Q: The target is the phosphocarrier protein HPr: MKIRLNDSTDATEIVSIANRFKNCDIDAQFGRYVIDLKSILGVLSFGLPKDIDINIMGPEIDIEIFNKAIKKWRV

The starting antibody Fv is: VH: QVQLVQSGAEVKKPGASVKVSCKAFGYTFTSYYIHWVRQAPGQGLEWVGWIKAGSGDTNYAQKFQGRVTMTRDTSISTAYMELSRLRSDDTAVYYCARRLGMASPLDIWGQGTMVTVSS VL: DIQMTQSPSSVSASVGDRVTIACRASESINVFLNWYQQRPGKAPQLLIYAADSLQSGVPSRFSGSGSGTDFTLTINSLQPEDFATYYCQQNKTKSYTFGGGTKLEIK

Co-folded model of the target and the binder:
Amino acid sequence: MKIRLNDSTDATEIVSIANRFKNCDIDAQFGRYVIDLKSILGVLSFGLPKDIDINIMGPEIDIEIFNKAIKKWRV
Amino acid sequence: QVQLVQSGAEVKKPGASVKVSCKAFGYTFTSYYIHWVRQAPGQGLEWVGWIKAGSGDTNYAQKFQGRVTMTRDTSISTAYMELSRLRSDDTAVYYCARRLGMASPLDIWGQGTMVTVSS
Amino acid sequence: DIQMTQSPSSVSASVGDRVTIACRASESINVFLNWYQQRPGKAPQLLIYAADSLQSGVPSRFSGSGSGTDFTLTINSLQPEDFATYYCQQNKTKSYTFGGGTKLEIK
Repeated sequence: MKIRLNDSTDATEIVSIANRFKNCDIDAQFGRYVIDLKSILGVLSFGLPKDIDINIMGPEIDIEIFNKAIKKWRV
Repeated sequence: QVQLVQSGAEVKKPGASVKVSCKAFGYTFTSYYIHWVRQAPGQGLEWVGWIKAGSGDTNYAQKFQGRVTMTRDTSISTAYMELSRLRSDDTAVYYCARRLGMASPLDIWGQGTMVTVSS
Repeated sequence: DIQMTQSPSSVSASVGDRVTIACRASESINVFLNWYQQRPGKAPQLLIYAADSLQSGVPSRFSGSGSGTDFTLTINSLQPEDFATYYCQQNKTKSYTFGGGTKLEIK
């Protein structure tokens, strides 16, 4: 899924959401750079605003709920 | 086939303790959280706390902090809730319910255990 | 703790009616809102998770909507087995909170 994060407020919110999903691995990617979406420092290191690709692995129910929770940032 | 089976009804006097059990069937117990939720007669649902079955980590509602202890025995897929220093307003049906992750719903509930506290 | 307010506290309706039940959070909970049905003398059962996702085995006459602070449960074409108490519940935080319940009674 591709999302747009505009500022540090967006980064803080999406990192907080991601940390609710302890059974999932959630990667954020821009170009060759891949970071853990649960890391605020990782997300900020992209240099916002940025369009990033999100990849989530885990139980199907958690993936469904996560994708719904981040829908407001979807591009 | 997936179910939670709770121990039988209890009658206690004020000041005593009660320990309710919740045995899991048909799924990998250690992958789930067990929540405890109570319901006083004619009242709504009140969250008591949770235990992560795999790790034993717990989180209790502030109201019960210091009186409740949640434990589990992974060898028999069983969770426990112990409530101490009982008083009459602890009279309720106590339910256990499971969830997979922190964002997951409570998808399977036990049948409930009536705990009556009377002098 | 996040406070969950349900309205109405009770509603009287007839078989075939459409009923809506509201749930409001004291702060934004995104989509982390679940609905449970409790029939008299029974344990609660999950109806809807993540605001609008129907649990497996739940009839399609049930639906959920909302995000943020305001949520609704809708029952289309009420059936006799739907006379029960309905609870919303937030799971945005580690400390879960239930709404006060809405009792749906037969008219």

A: Every structure and binding effect here comes from computed models of the complex, not from measurement.

Q: Numbering each chain sequentially, what does heavy-chain M102L/S104I do?

A: Predicted affinity decreases. Leu102 trades methionine's packing against HPr Arg20 for a backbone hydrogen bond, while Ile104 replaces serine's hydrogen bond to HPr Asp62 with packing against Ile61 and Asp62. Light-chain Phe32 also loses HPr Phe21, and heavy-chain Pro105 loses Ile61, suggesting a disturbed fit that neither mutation can be blamed for alone.

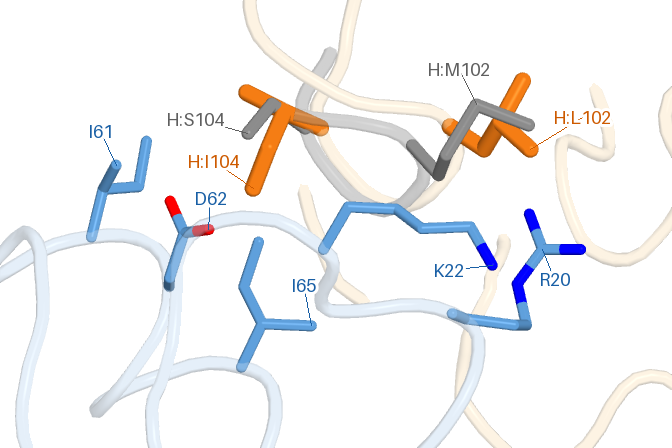
Heavy-chain M102L/S104I is shown near HPr Arg20, Ile61 and Asp62, with old side chains gray, new ones orange and target residues blue. In every panel, a dashed line is a polar contact in that particular model; the text counts only contacts that most of the models share.

Q: What about heavy-chain L100Y with light-chain Y49V?

A: The predicted loss is large. Heavy-chain Tyr100 keeps leucine's contact with HPr Pro59 and adds Asn23. However, the light-chain framework residue Tyr49 lies across HPr Ile61, Glu64 and Ile65 and hydrogen-bonds to Glu64, whereas the smaller valine reaches only Ile65. That lost coverage is the likelier cause.

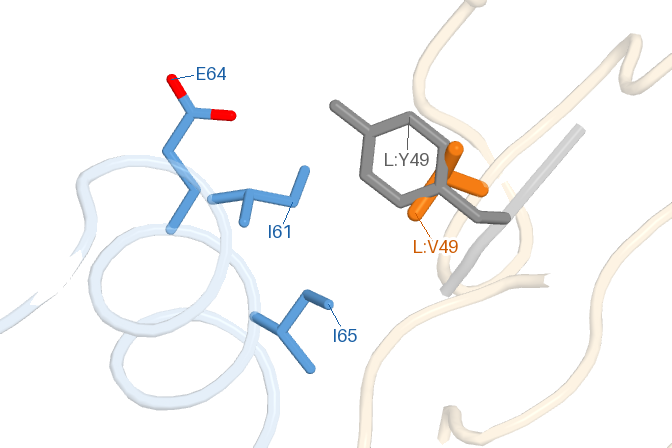
Light-chain Y49V is shown with HPr Ile61, Glu64 and Ile65.

Q: And light-chain K94D?

A: It is predicted to boost binding greatly. Lys94 in CDR-L3 only grazes HPr Arg20 and shares its positive charge, while aspartate forms a salt bridge with it. Heavy-chain Met102 and light-chain Asn91 also gain backbone hydrogen bonds to Arg20, so matching the charge appears to settle the surrounding loops. This variant becomes the template.

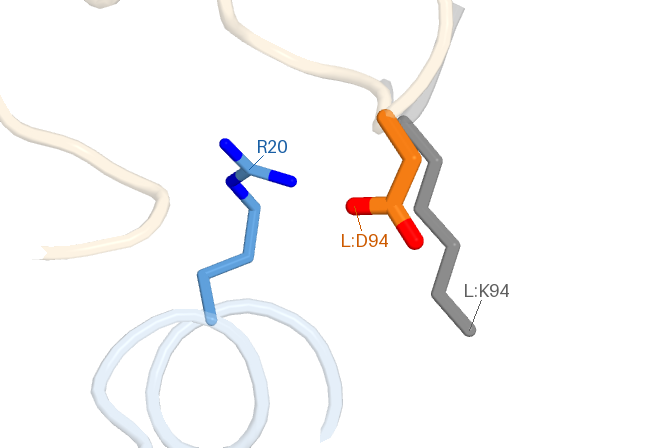
Light-chain K94D is shown beside HPr Arg20.

Q: How does heavy-chain S104T with light-chain Y96L compare with that template?

A: Predicted affinity increases, and both mutations are kept. In CDR-H3, Thr104 gives up serine's hydrogen bond to HPr Asp62 and rests against Ile61, which may suit its extra methyl group. Light-chain position 96 has no consistent target contact as either tyrosine or leucine. It could act indirectly, so the credit belongs to the pair.

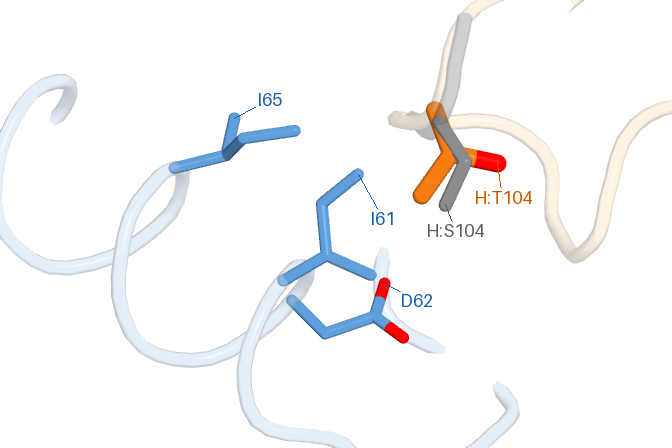
Heavy-chain S104T appears with HPr Ile61, Asp62 and Ile65.

Q: What happens with light-chain Y49F/K92E?

A: This variant is less likely to bind, by the model. Phe49 preserves the ring's packing but lacks the hydroxyl that bonds to HPr Glu64. Glu92 keeps lysine's backbone hydrogen bond to HPr Arg20 without adding a salt bridge. The missing hydroxyl is a plausible cause, though its effect is not isolated.

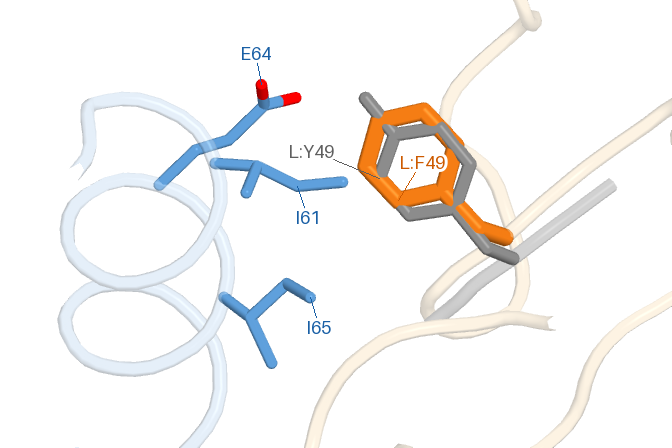
Light-chain Y49F appears with HPr Ile61, Glu64 and Ile65.

Q: And heavy-chain L100K with light-chain N91S?

A: Together they are predicted to diminish binding. Heavy-chain Lys100 still touches HPr Pro59 and adds a backbone hydrogen bond to Asn23, while light-chain Ser91 retains the backbone bond to Arg20. These contacts do not explain the decline.

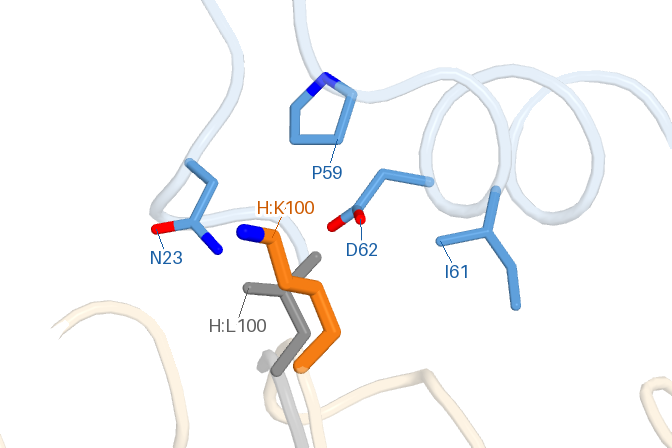
Heavy-chain L100K is drawn with HPr Asn23, Pro59, Ile61 and Asp62.

Q: What does heavy-chain T104W/P105D do?

A: Predicted affinity decreases sharply. Thr104 sits against HPr Ile61 and Pro105 brushes it, but neither replacement holds a steady target contact. Heavy-chain Leu100 also comes away from HPr Pro59. Tryptophan's bulk, a charge near a nonpolar surface or the loss of proline's rigidity could each unsettle CDR-H3.

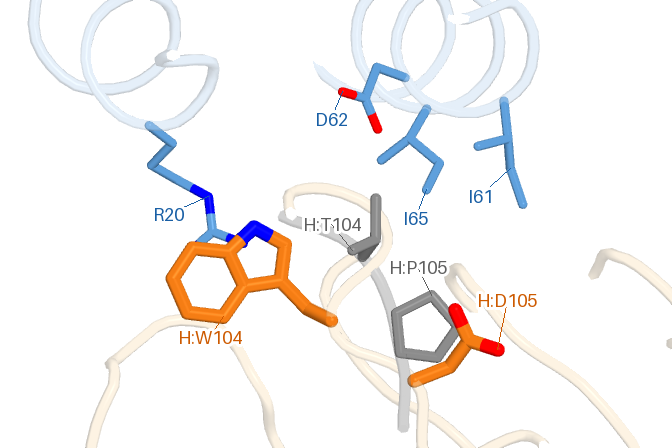
Heavy-chain T104W/P105D is drawn with HPr Arg20, Ile61, Asp62 and Ile65.

Q: How does light-chain N91D fare?

A: It is predicted to be tolerated, with essentially no change, and the template keeps asparagine. Either residue makes a backbone hydrogen bond to HPr Arg20. The added negative charge finds no salt bridge, which suggests that an acid needs precise placement to help.

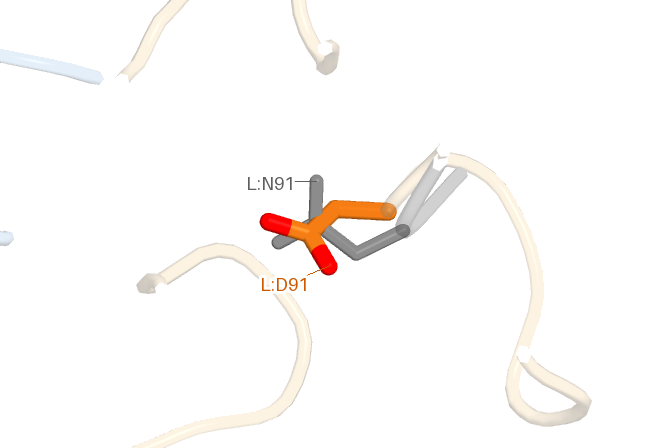
Light-chain N91D is shown with no target residue close enough to be drawn.

Q: What about light-chain F32R?

A: It is predicted to be severely damaging. Phe32 in CDR-L1 nestles against HPr Phe21, Ile65 and Ala69, a hydrophobic patch that probably accommodates a charged side chain poorly. The model cannot place this variant reliably, so the arginine's contacts are unknown.

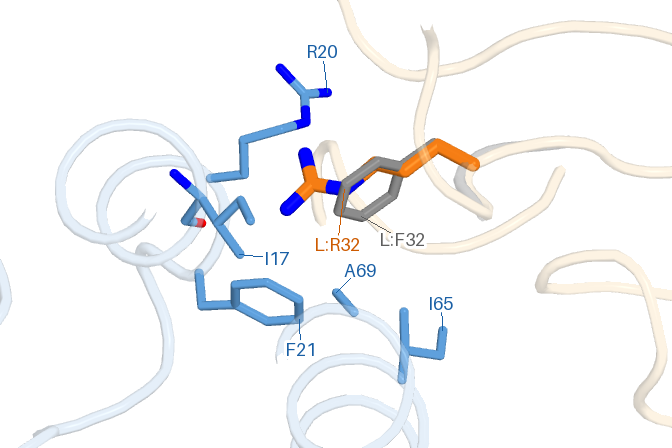
Light-chain F32R is laid onto the template's pose, with HPr Ile17, Arg20, Phe21, Ile65 and Ala69.

Q: And heavy-chain P105Y with light-chain F32E?

A: The model finds this variant far less likely to bind and gives no dependable arrangement for the complex. Heavy-chain Pro105 only skims HPr Ile61, whereas light-chain Phe32 covers the hydrophobic patch. Taken with F32R, this suggests that neither charge can replace the ring, although P105Y may contribute.

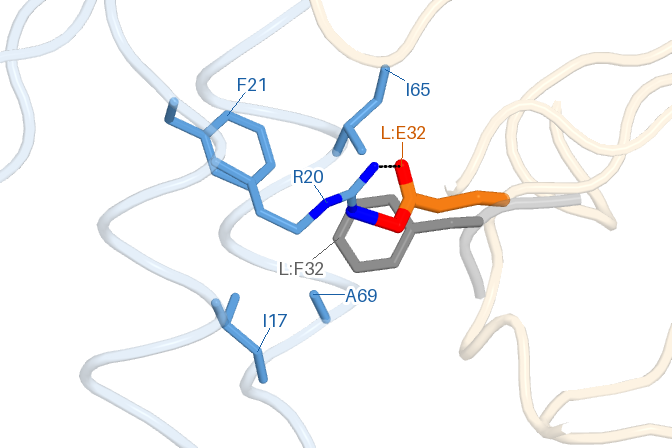
Light-chain F32E is shown with HPr Ile17, Arg20, Phe21, Ile65 and Ala69.

Q: What comes of light-chain S53E/N91S?

A: The result is a predicted loss. Ser53 in CDR-L2 hydrogen-bonds to HPr Glu64 and Lys68. Glutamate forms a salt bridge with Lys68 but brings a like charge close to Glu64, and light-chain Ala50 loses its backbone bond to Lys68. A small neutral residue may fit better between these opposite charges. Ser91 keeps its backbone bond to HPr Arg20, but both variants carrying it fare worse, so it may share the blame.

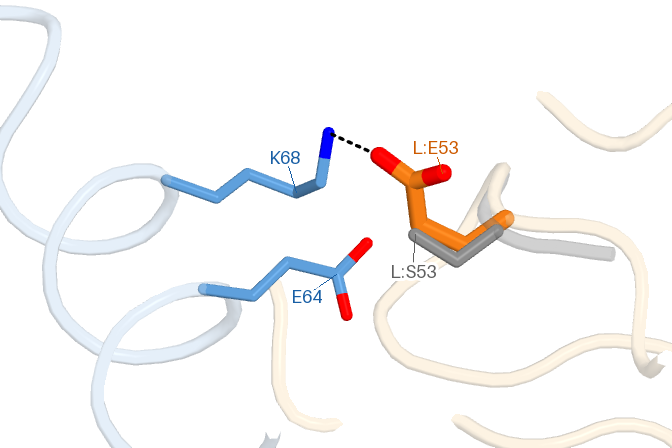
Light-chain S53E appears beside HPr Glu64 and Lys68.

Q: What does heavy-chain M102E do?

A: Predicted affinity is about unchanged, so the template stays. Glutamate keeps the backbone hydrogen bond to HPr Arg20 and exchanges methionine's packing there for packing and a salt bridge with Lys22. The gain and loss seem to cancel.

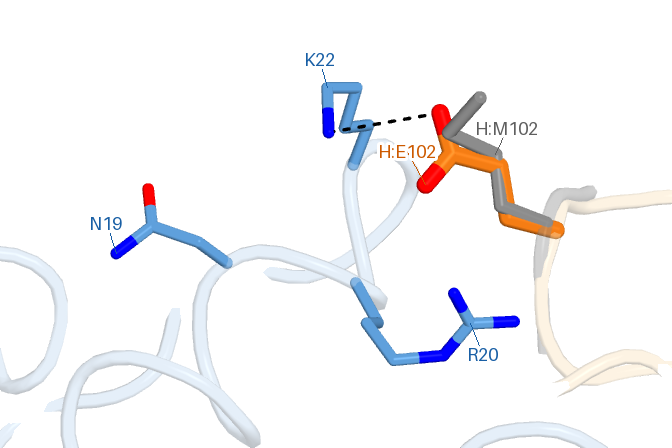
Heavy-chain M102E is drawn with HPr Asn19, Arg20 and Lys22.

Q: And heavy-chain R99A/M102E?

A: The pair is predicted to be advantageous and joins the template. Arg99 in CDR-H3 holds a positive charge near HPr Arg20, while alanine has no lasting target contact. Glu102 now forms salt bridges with both HPr Arg20 and Lys22. Light-chain Phe32 also reaches HPr Ile17, and heavy-chain Thr104 reaches Ile65. Since M102E alone is neutral, R99A makes the difference in this setting, probably by relieving repulsion and freeing the glutamate to engage Arg20.

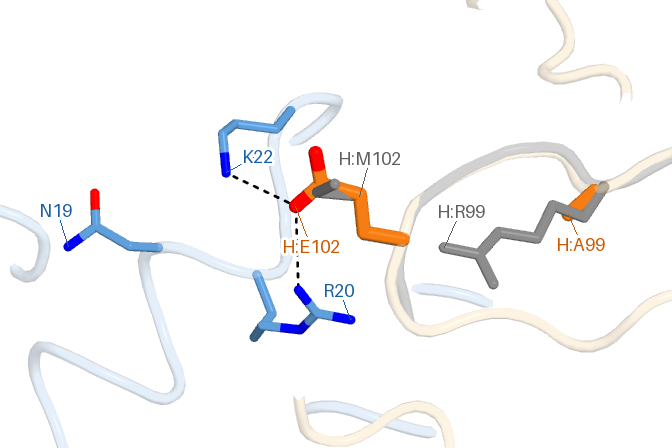
Heavy-chain R99A/M102E is drawn with HPr Asn19, Arg20 and Lys22.

Q: How does heavy-chain A103V compare?

A: Predicted binding stays about level, and alanine is retained. Valine keeps the contact with HPr Phe21 and adds Arg20, while heavy-chain Pro105 settles against Ile61. However, heavy-chain Thr104 loses HPr Ile65 and light-chain Phe32 loses Ile17, so the extra bulk seems merely to redistribute packing.

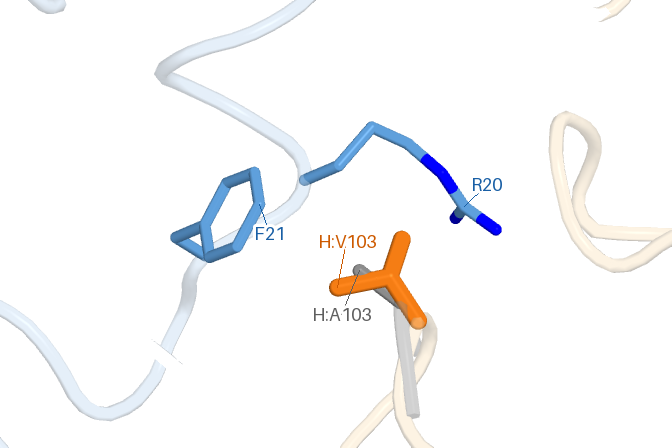
Heavy-chain A103V is shown beside HPr Arg20 and Phe21.

Q: What about light-chain D52Y/N91E?

A: It is predicted to diminish binding greatly. Asp52 in CDR-L2 forms a salt bridge with HPr Lys68, which tyrosine only leans against. Light-chain Ala50 also loses its contact with HPr Ile65 and its backbone bond to Lys68. Glu91 preserves the backbone bond to HPr Arg20, so disruption around Lys68 is the likelier explanation, though the mutations are not separated.

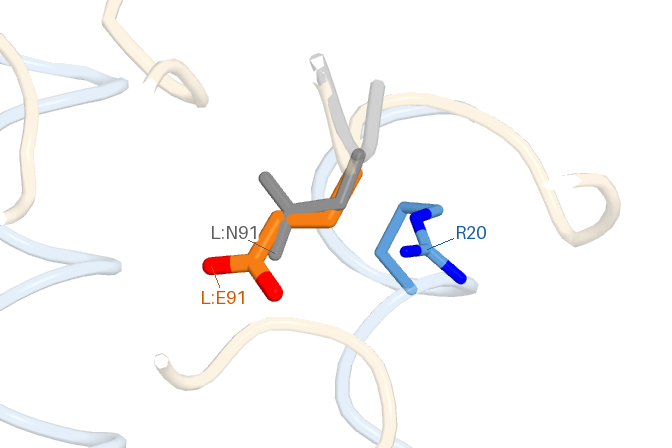
Light-chain N91E is shown with HPr Arg20.

Q: Which design is best overall?

A: The template carrying heavy-chain R99A/M102E/S104T and light-chain K94D/Y96L. It shows a large predicted gain over the start, and its interface is modelled with confidence.

Its sequence is: VH: QVQLVQSGAEVKKPGASVKVSCKAFGYTFTSYYIHWVRQAPGQGLEWVGWIKAGSGDTNYAQKFQGRVTMTRDTSISTAYMELSRLRSDDTAVYYCARALGEATPLDIWGQGTMVTVSS VL: DIQMTQSPSSVSASVGDRVTIACRASESINVFLNWYQQRPGKAPQLLIYAADSLQSGVPSRFSGSGSGTDFTLTINSLQPEDFATYYCQQNKTDSLTFGGGTKLEIK

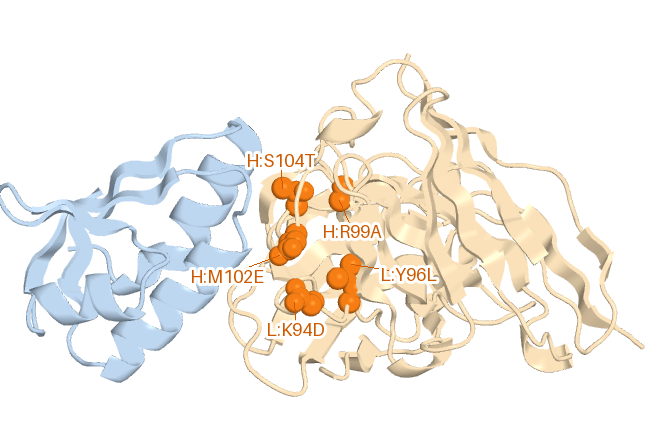
The whole final complex shows HPr in pale blue and the antibody in pale orange, with side chains that differ from the start as orange spheres.

Q: What does this target want from a binder?

A: The predictions favor well-placed acids facing HPr Arg20 and Lys22: light-chain Asp94, and heavy-chain Glu102 when paired with a small, neutral residue at heavy-chain 99. On the helical surface, they favor light-chain Phe32 against the hydrophobic patch around HPr Phe21, and light-chain Tyr49 across Ile61 and Ile65, with its hydroxyl available to Glu64. Near HPr Lys68, they prefer acidic Asp52 and small, polar Ser53 on the light chain. Compact side chains suit heavy-chain 103 and 104.

They disfavor positive charge beside HPr Arg20 and charge at light-chain 32. With less certainty, because the evidence comes from paired mutations, they also argue against shrinking light-chain Tyr49, giving up the light-chain Asp52 salt bridge, or putting bulk and charge into heavy-chain 104 and 105.